# Designing an antibody against a DUF1902 protein

The target is a DUF1902 domain-containing protein from Rhizobiaceae, or possibly one domain of it.

Target sequence: MKTVSIIVRALWDEDAGVWVASSHDIDGLALGAETVELLEKKALAAITDLIELNGVDSDLPEIPIHFMAEHLAKIPNPAF

The binder is an antibody Fv, starting as: VH: QVQLVQSGAEVKKPGASVKVSCKAFGYTSTSMYIHWVRQAPGQGLEWVGWILTIPDSTNYAQKFQGRVTMTRDTSISTAYMELSRLRSDDTAVYYCARFIYAAIIGGRTHYWGQGTMVTVSS VL: DIQMTQSPSSVSASVGDRVTIACRASQSIYLELNWYQQRPGKAPQLLIYAASNLQSGVPSRFSGSGSGTDFTLTINSLQPEDFATYYCQQDLSDSDTFGGGTKLEIK

A model of the two together, with the target as the first chain:
């Protein structure tokens, strides 16, 4: 089955104060970065390296990367 | 197997510029994260900056902003670092390094060039 | 910039000793801490990545630990070839930074 796209999820780890990337489409991808912009750059470089080392089943000239960032934020309750 | 080969030693006068090359052999992906790190005689490692080939992007240490330019020629798998307005405290060995951030499959692998000695003297 | 503080700046030890080198970041860097060995006249070599992972080919007497701001490199049963300078380096931020180095001398 040909690879259509690669999904990378970026989650803010509030306790550690970092963005963490992972993907179900690439086994064990785990990267940390201070900003989502840096995390994306690192993740794209890592995916590129893995594909060059291990190959990919795709005939696309460019492989779509879905980089999805999520951050849970809280505000103080002004009615408390 | 990845190998980084740097250009030869340079002797420069204050006020001149130097351009060091770093050619990659073997694993020459279109996306290369190349760092430049220098080491003055008897001193520690000092990060100068990095260049990433896709997307085209650079980041320089603040002390080098305005004096350093990093470029690349992907057709020959070569990265360059140019440092201008040289002064005597720029005397150092300059290293290029390829960092690979594939943290989970096979571990990370970092490759370093042999270093280029740049001497700045009058 | 994230400041990396290494201690001690130098250590003198005997073959067979256990040596511990500390690295402290000015703010949390999660696990994004690398350790390098540099022998005189040579380029640095990666020992430990992401705080605790041993690079392929590195002897098991080397280990790394820590997270957040405090990190440790340990060499168990020091060997003559371990004479070198050791650097920590963070790569969490856009601007990488290195610690000042720890020179390990075999007495």

The site combines a helical stretch, roughly Leu38 to Leu53, with strands and loops around Ala16, Val18 and Ala30 to Glu34. Target residues carry no prefix, while H: and L: mark the antibody's heavy and light chains, each numbered sequentially.

All structures and outcomes here are computed predictions, untested by experiment. Each round applies one or more swaps to the current lead, the best design so far, and is compared with it.

1. H:Leu52, in CDR-H2, only grazes Lys41 and Ala45. Does H:L52F reduce affinity for the target? No, predicted affinity increases, and the swap is kept. H:Phe52 and H:Trp50 now both rest against Lys41, although H:Tyr27 loses Leu53 and H:Ser31 loses Thr48. A broad ring probably covers the lysine's hydrocarbon stem better than leucine does.

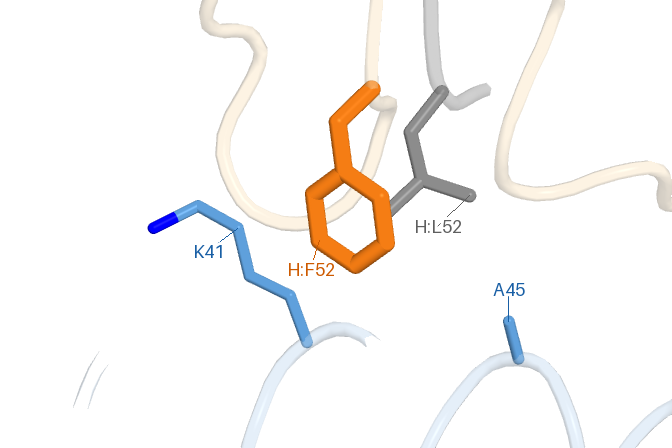
H:L52F beside Lys41 and Ala45, with the old side chain gray, the new one orange and target residues blue. Here and below, any dashes link polar atoms that lie close in one sampled model; some don't hold up in repeat predictions, and the text doesn't count them.

2. H:Tyr33, in CDR-H1, lies against Lys41 and Ala45. What happens to binding if we go with H:Y33F? Predicted binding improves greatly, and this becomes the current lead. H:Phe33 keeps those contacts and adds Lys42. Only a hydroxyl has gone, so the ring may settle more easily without a polar group to bury.

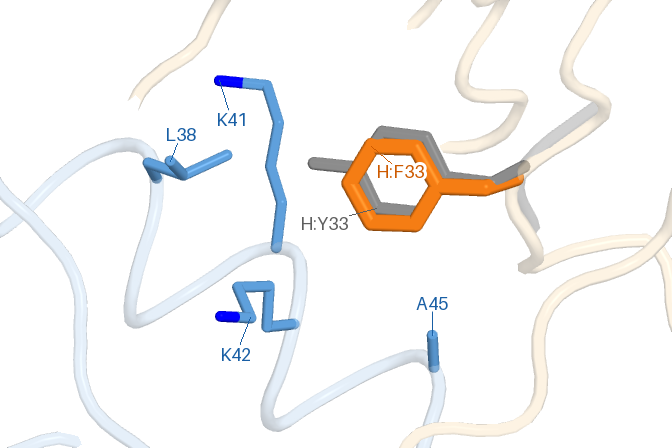
H:Y33F with Leu38, Lys41, Lys42 and Ala45.

3. H:Ser29, in CDR-H1, hydrogen-bonds through its backbone to Glu52, while H:Thr53, in CDR-H2, has no lasting target contact. How does H:S29F+H:T53I affect recognition of the target? Modelled recognition improves, and both swaps carry forward. Neither new residue holds onto the target, but H:Phe33 reaches Leu38, and the backbones of H:Tyr101 and H:Ala102 hydrogen-bond to Asp49. The benefit looks indirect, perhaps from shifted loops, and cannot be assigned to either swap.

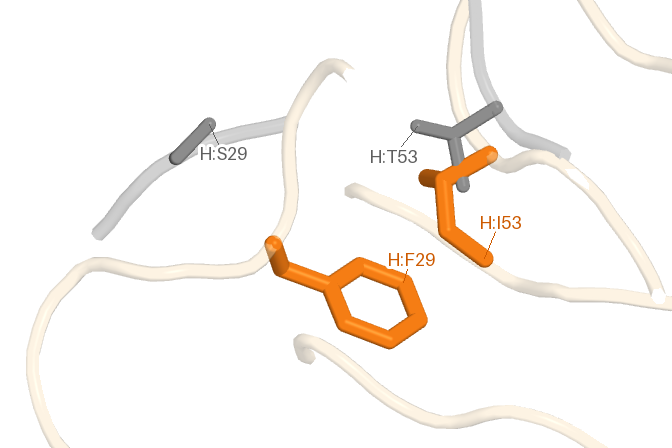
H:S29F+H:T53I, with the old binder laid onto the new pose and no target residue near enough to draw.

4. H:Met32, in CDR-H1, just brushes Ala45. Does H:M32H reduce affinity? No, predicted affinity seems steady, so the current lead stays. H:Thr28 gains contact with Thr48 and hydrogen-bonds to Glu52, and the histidine sits against Ala45 and Thr48. Losses may offset this: H:Ser31's hydrogen bond to Thr48, H:Phe33's contact with Ala45 and H:Arg98's salt bridge to Glu52.

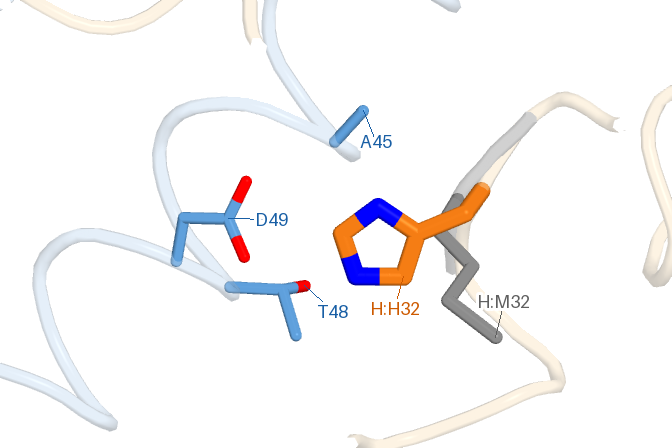
H:M32H with Ala45, Thr48 and Asp49.

5. H:Ala102, in CDR-H3, touches Ala46, Asp49 and Leu50, with a backbone hydrogen bond to Asp49. H:Met32 brushes Ala45, while H:Pro55 (CDR-H2) and L:Asp96 (CDR-L3) make no stable contact. What happens with H:M32H+H:P55Y+H:A102G+L:D96P? Predicted binding improves, and the whole set is adopted. H:Tyr55 lies across Glu40, Lys41 and Leu44 and hydrogen-bonds to Glu40. H:His32 meets Ala45, H:Gly102 only skims Ala30 and Leu31, and L:Pro96 stays off the target. The gains and losses elsewhere repeat those of round 4. Tyrosine's ring and hydroxyl plausibly help by extending the interface, but no round isolates that swap.

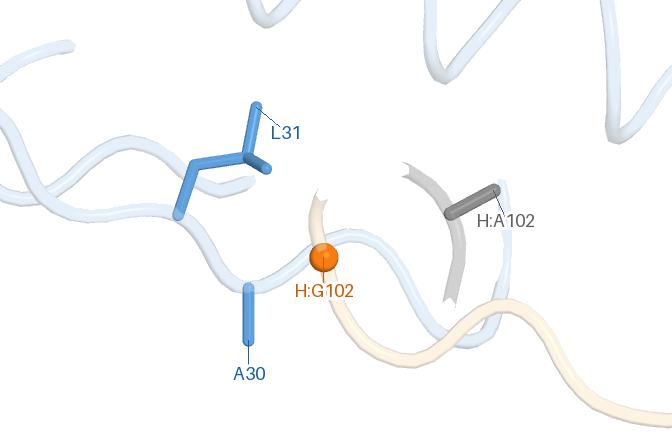
H:A102G near Ala30 and Leu31, with the old binder laid onto the new pose.

6. H:Ser57 (CDR-H2) grazes Lys41, H:Ile104 (CDR-H3) touches Leu50, L:Tyr30 (CDR-L1) covers Ala16 and Val18, and the backbone of L:Asp91 (CDR-L3) hydrogen-bonds to Lys42. What does H:S57D+H:I104T+L:Y30S+L:D91E do to recognition? It looks essentially the same in the prediction, and the set is dropped. H:Asp57 forms a salt bridge with Lys41, and L:Glu91 keeps the backbone bond. The smaller H:Thr104 and L:Ser30 give up hydrophobic packing, and H:Arg108 eases off Glu52. These changes may cancel, or each may matter little.

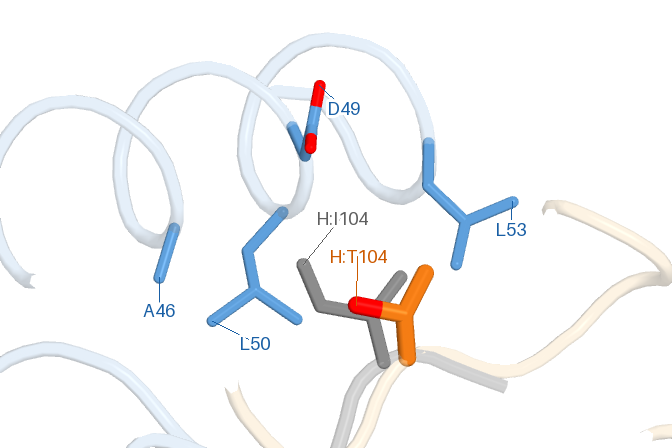
H:I104T with Ala46, Asp49, Leu50 and Leu53.

7. In CDR-H3, H:Ile100 scarcely reaches Asp49, and H:Gly106 has no regular target partner. Does H:I100G+H:G106E lower affinity? No, computed affinity holds level, and the current lead stands. H:Gly100 skims Asp49 and H:Glu106 skims Leu53. H:His32 gains a hydrogen bond to Asp49, while H:Arg108 lets go of Glu52 and Leu53. Both swapped positions appear peripheral.

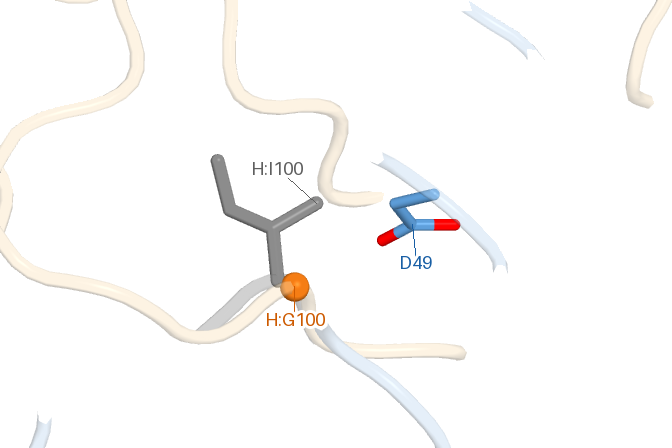
H:I100G beside Asp49.

8. L:Asp91 hydrogen-bonds to Lys42 through its backbone. What happens if we go with L:D91E alone? Nothing much: predicted binding is roughly unchanged, and the swap is left out. Glutamate makes the same bond, which presumably depends little on side-chain length.

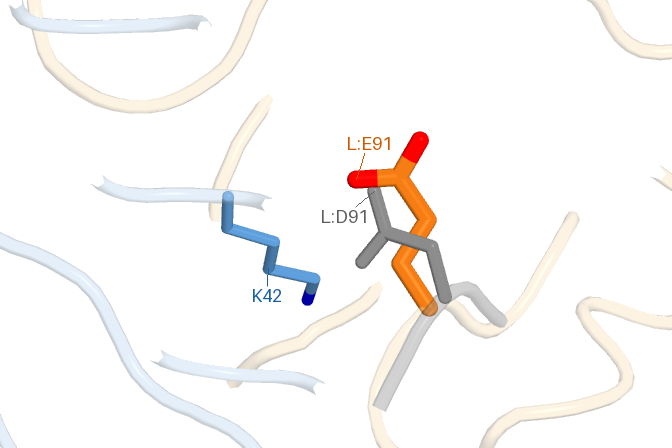
L:D91E beside Lys42.

9. H:Tyr55 engages Glu40, Lys41 and Leu44. In CDR-H3, H:Ala103 brushes Gly28 and Ala30, while H:Thr109 lacks a stable contact, as does L:Leu31 in CDR-L1. How does recognition respond to H:Y55L+H:A103V+H:T109G+L:L31I? It is predicted to suffer, so the set is discarded. H:Leu55 merely grazes Lys41, and contacts at the other swapped positions are unchanged. H:Tyr101 loses Ala45, and H:Arg108 loses its Asp49 salt bridge and Glu52 packing, though H:His32 hydrogen-bonds to Asp49. Losing tyrosine's reach and hydroxyl is a likely cause, but the other swaps may contribute.

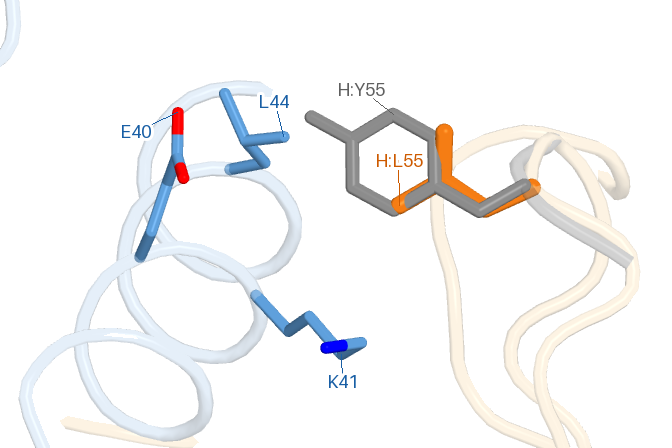
H:Y55L with Glu40, Lys41 and Leu44.

10. H:Ile104 rests on Leu50, while L:Gln55, in CDR-L2, has no persistent contact. Does H:I104T+L:Q55L cost affinity? No, modelled affinity seems steady, and neither swap is kept. Neither new residue engages the target, and H:Arg108 loses Leu53. Together with round 6, this suggests that the Leu50 contact is dispensable.

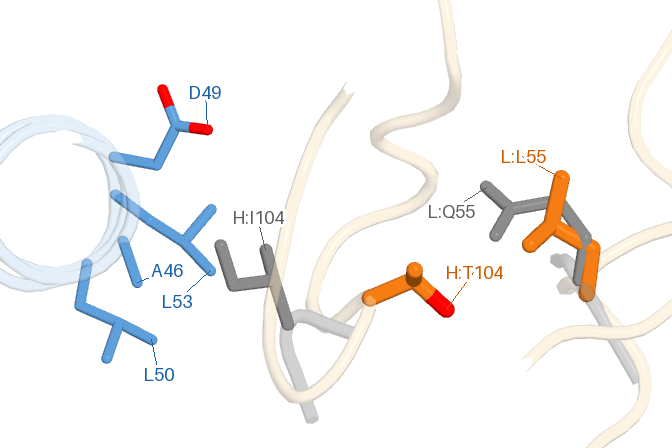
H:I104T+L:Q55L, with Ala46, Asp49, Leu50 and Leu53 drawn.

11. L:Ser95, in CDR-L3, makes no lasting contact with the target. What happens to binding with L:S95T? The prediction hardly moves, so serine stays. Threonine finds no partner either, as might be expected of a conservative change outside the contact surface.

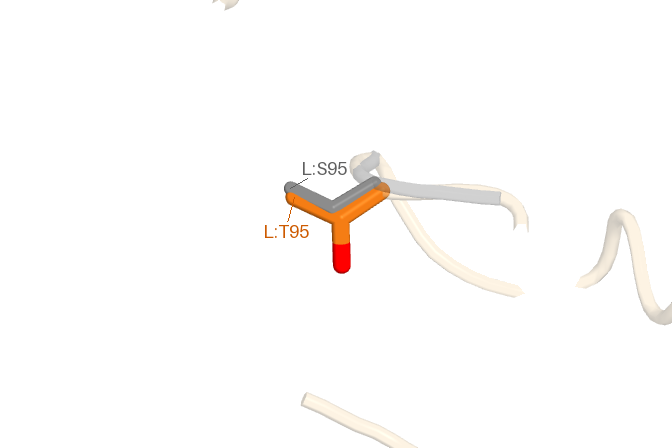
L:S95T, with no target residue close enough to draw.

12. H:Ser57 sits at the edge of contact with Lys41. What is the effect of H:S57D alone on recognition? Computed recognition looks essentially the same, and the current lead is retained. Aspartate presses against Lys41 and forms a salt bridge. The attraction may only repay the cost of drawing both charges away from water.

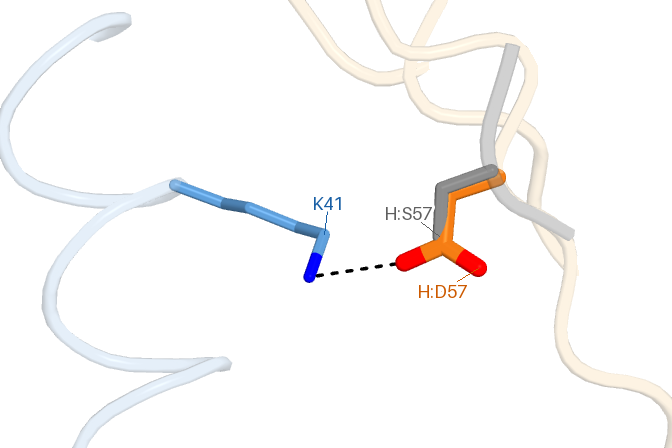
H:S57D beside Lys41.

13. H:Arg108, in CDR-H3, lies along Asp49, Glu52 and Leu53, forming salt bridges with the acids. Does H:R108Y reduce affinity? No, predicted affinity stays about level, and arginine remains. Tyrosine covers Asp49 and Leu53 and hydrogen-bonds to Glu52, while H:His32 gains a hydrogen bond to Asp49. These neutral interactions seem able to stand in for the charge pairing.

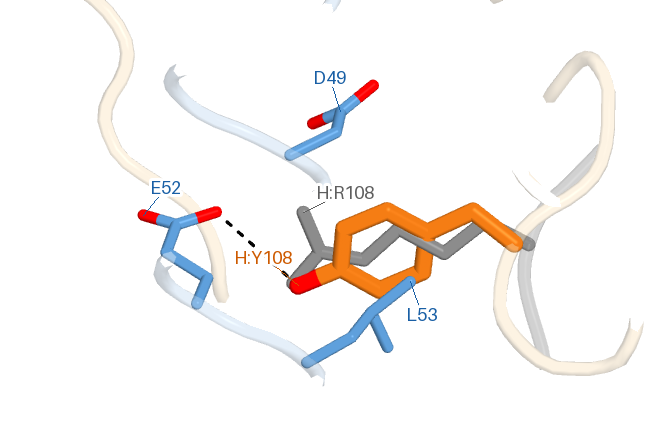
H:R108Y with Asp49, Glu52 and Leu53.

14. H:Ser31, in CDR-H1, touches Thr48 and shares a backbone hydrogen bond with Ala45. H:Phe33 covers Leu38, Lys41 and Lys42, H:Arg108 holds Asp49, Glu52 and Leu53, and L:Glu32, in CDR-L1, meets Gly32. What happens if we choose H:S31R+H:F33E+H:R108I+L:E32T? Predicted binding gets much weaker, and the set is rejected. The antibody cannot be placed reliably on the target, so there are no contacts to explain the result. Replacing a well-packed ring with a charge at H:33 is one suspect, but any of the swaps could be responsible.

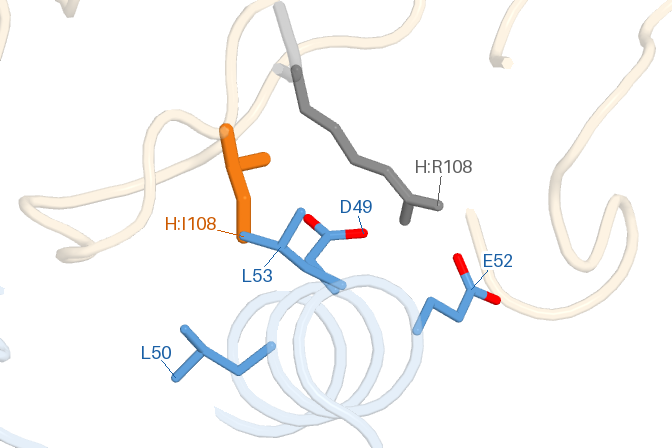
H:R108I with Asp49, Leu50, Glu52 and Leu53.

15. H:Phe52 rests against Lys41 and Leu44, while L:Pro96 has no stable target contact. How does H:F52L+L:P96N affect recognition? Modelled recognition suffers badly, and the current lead stays. H:Leu52 keeps Lys41 but misses Leu44, and L:Asn96 finds no partner. H:Trp50 loses Lys41, H:Tyr55 its Glu40 hydrogen bond, and H:Phe33 trades Leu38 for Ala45, although H:His32 gains Asp49 and L:Asp94 gains Leu38. As in round 1, phenylalanine seems to support the nearby aromatics, but losing proline's rigidity could also matter.

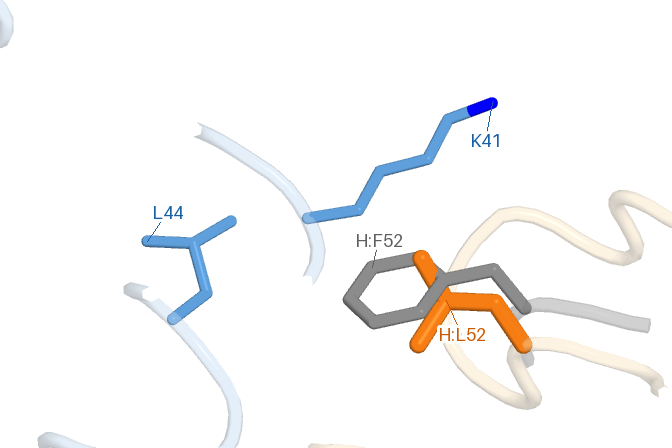
H:F52L with Lys41 and Leu44.

16. H:Ile100 makes only glancing contact with Asp49. Does H:I100K weaken affinity? No, predicted affinity seems steady, and the swap is not adopted. Lysine also just grazes Asp49, forming no salt bridge, and H:Arg108 loses its packing against Glu52. An opposite charge nearby apparently does little without suitable geometry.

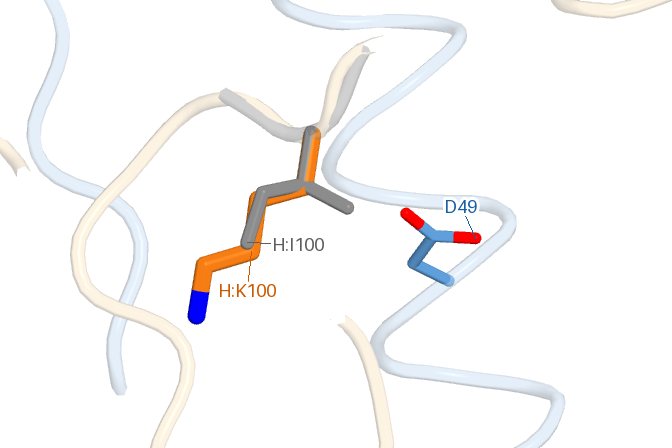
H:I100K beside Asp49.

The best design overall comes from round 5 and is predicted to bind far better than the start, with a confidently modelled interface. It carries H:S29F+H:M32H+H:Y33F+H:L52F+H:T53I+H:P55Y+H:A102G+L:D96P.

Final sequence: VH: QVQLVQSGAEVKKPGASVKVSCKAFGYTFTSHFIHWVRQAPGQGLEWVGWIFIIYDSTNYAQKFQGRVTMTRDTSISTAYMELSRLRSDDTAVYYCARFIYGAIIGGRTHYWGQGTMVTVSS VL: DIQMTQSPSSVSASVGDRVTIACRASQSIYLELNWYQQRPGKAPQLLIYAASNLQSGVPSRFSGSGSGTDFTLTINSLQPEDFATYYCQQDLSDSPTFGGGTKLEIK

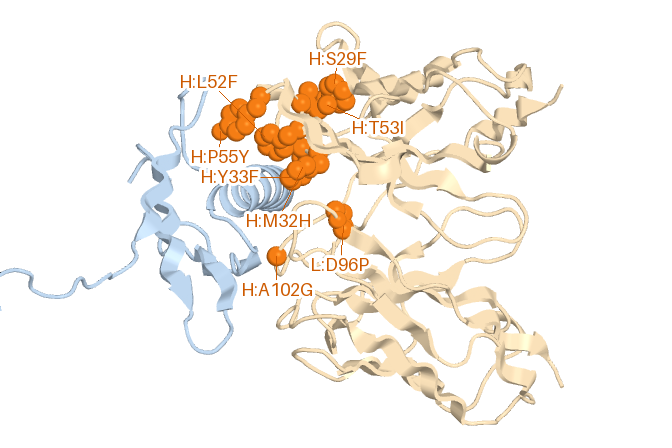
The final complex, with the target pale blue, the binder pale orange and side chains that differ from the start as orange spheres.

So what does this target want? The predictions favor an aromatic cluster over the helical surface from Leu38 to Ala45. The clearest evidence is for phenylalanine at H:33 and H:52, each of which helps as a single swap. H:Trp50 and H:Tyr55 join them around Lys41, with the tyrosine also hydrogen-bonding to Glu40, while H:Tyr101 covers Lys42 and Ala45.

Further along, the modelled interface turns polar. H:Thr28, H:Ser31 and H:His32 line Ala45, Thr48 and Glu52, and H:Arg98 pairs with Asp49. H:108 seems suited to a large side chain that can both pack and hydrogen-bond, either arginine or tyrosine. On the light chain, L:Leu92 covers Val18, Ala33 and Glu34, and either acid at L:91 supplies the backbone bond to Lys42.

The predictions argue against shrinking H:52 or H:55 to leucine, or putting a charge at H:33 while changing other contact residues, though those setbacks all come from combined swaps. Extra charges at H:57, H:100 or H:106 bring no clear predicted gain. They favor keeping the rings around Lys41 intact, with polar partners for Asp49 and Glu52.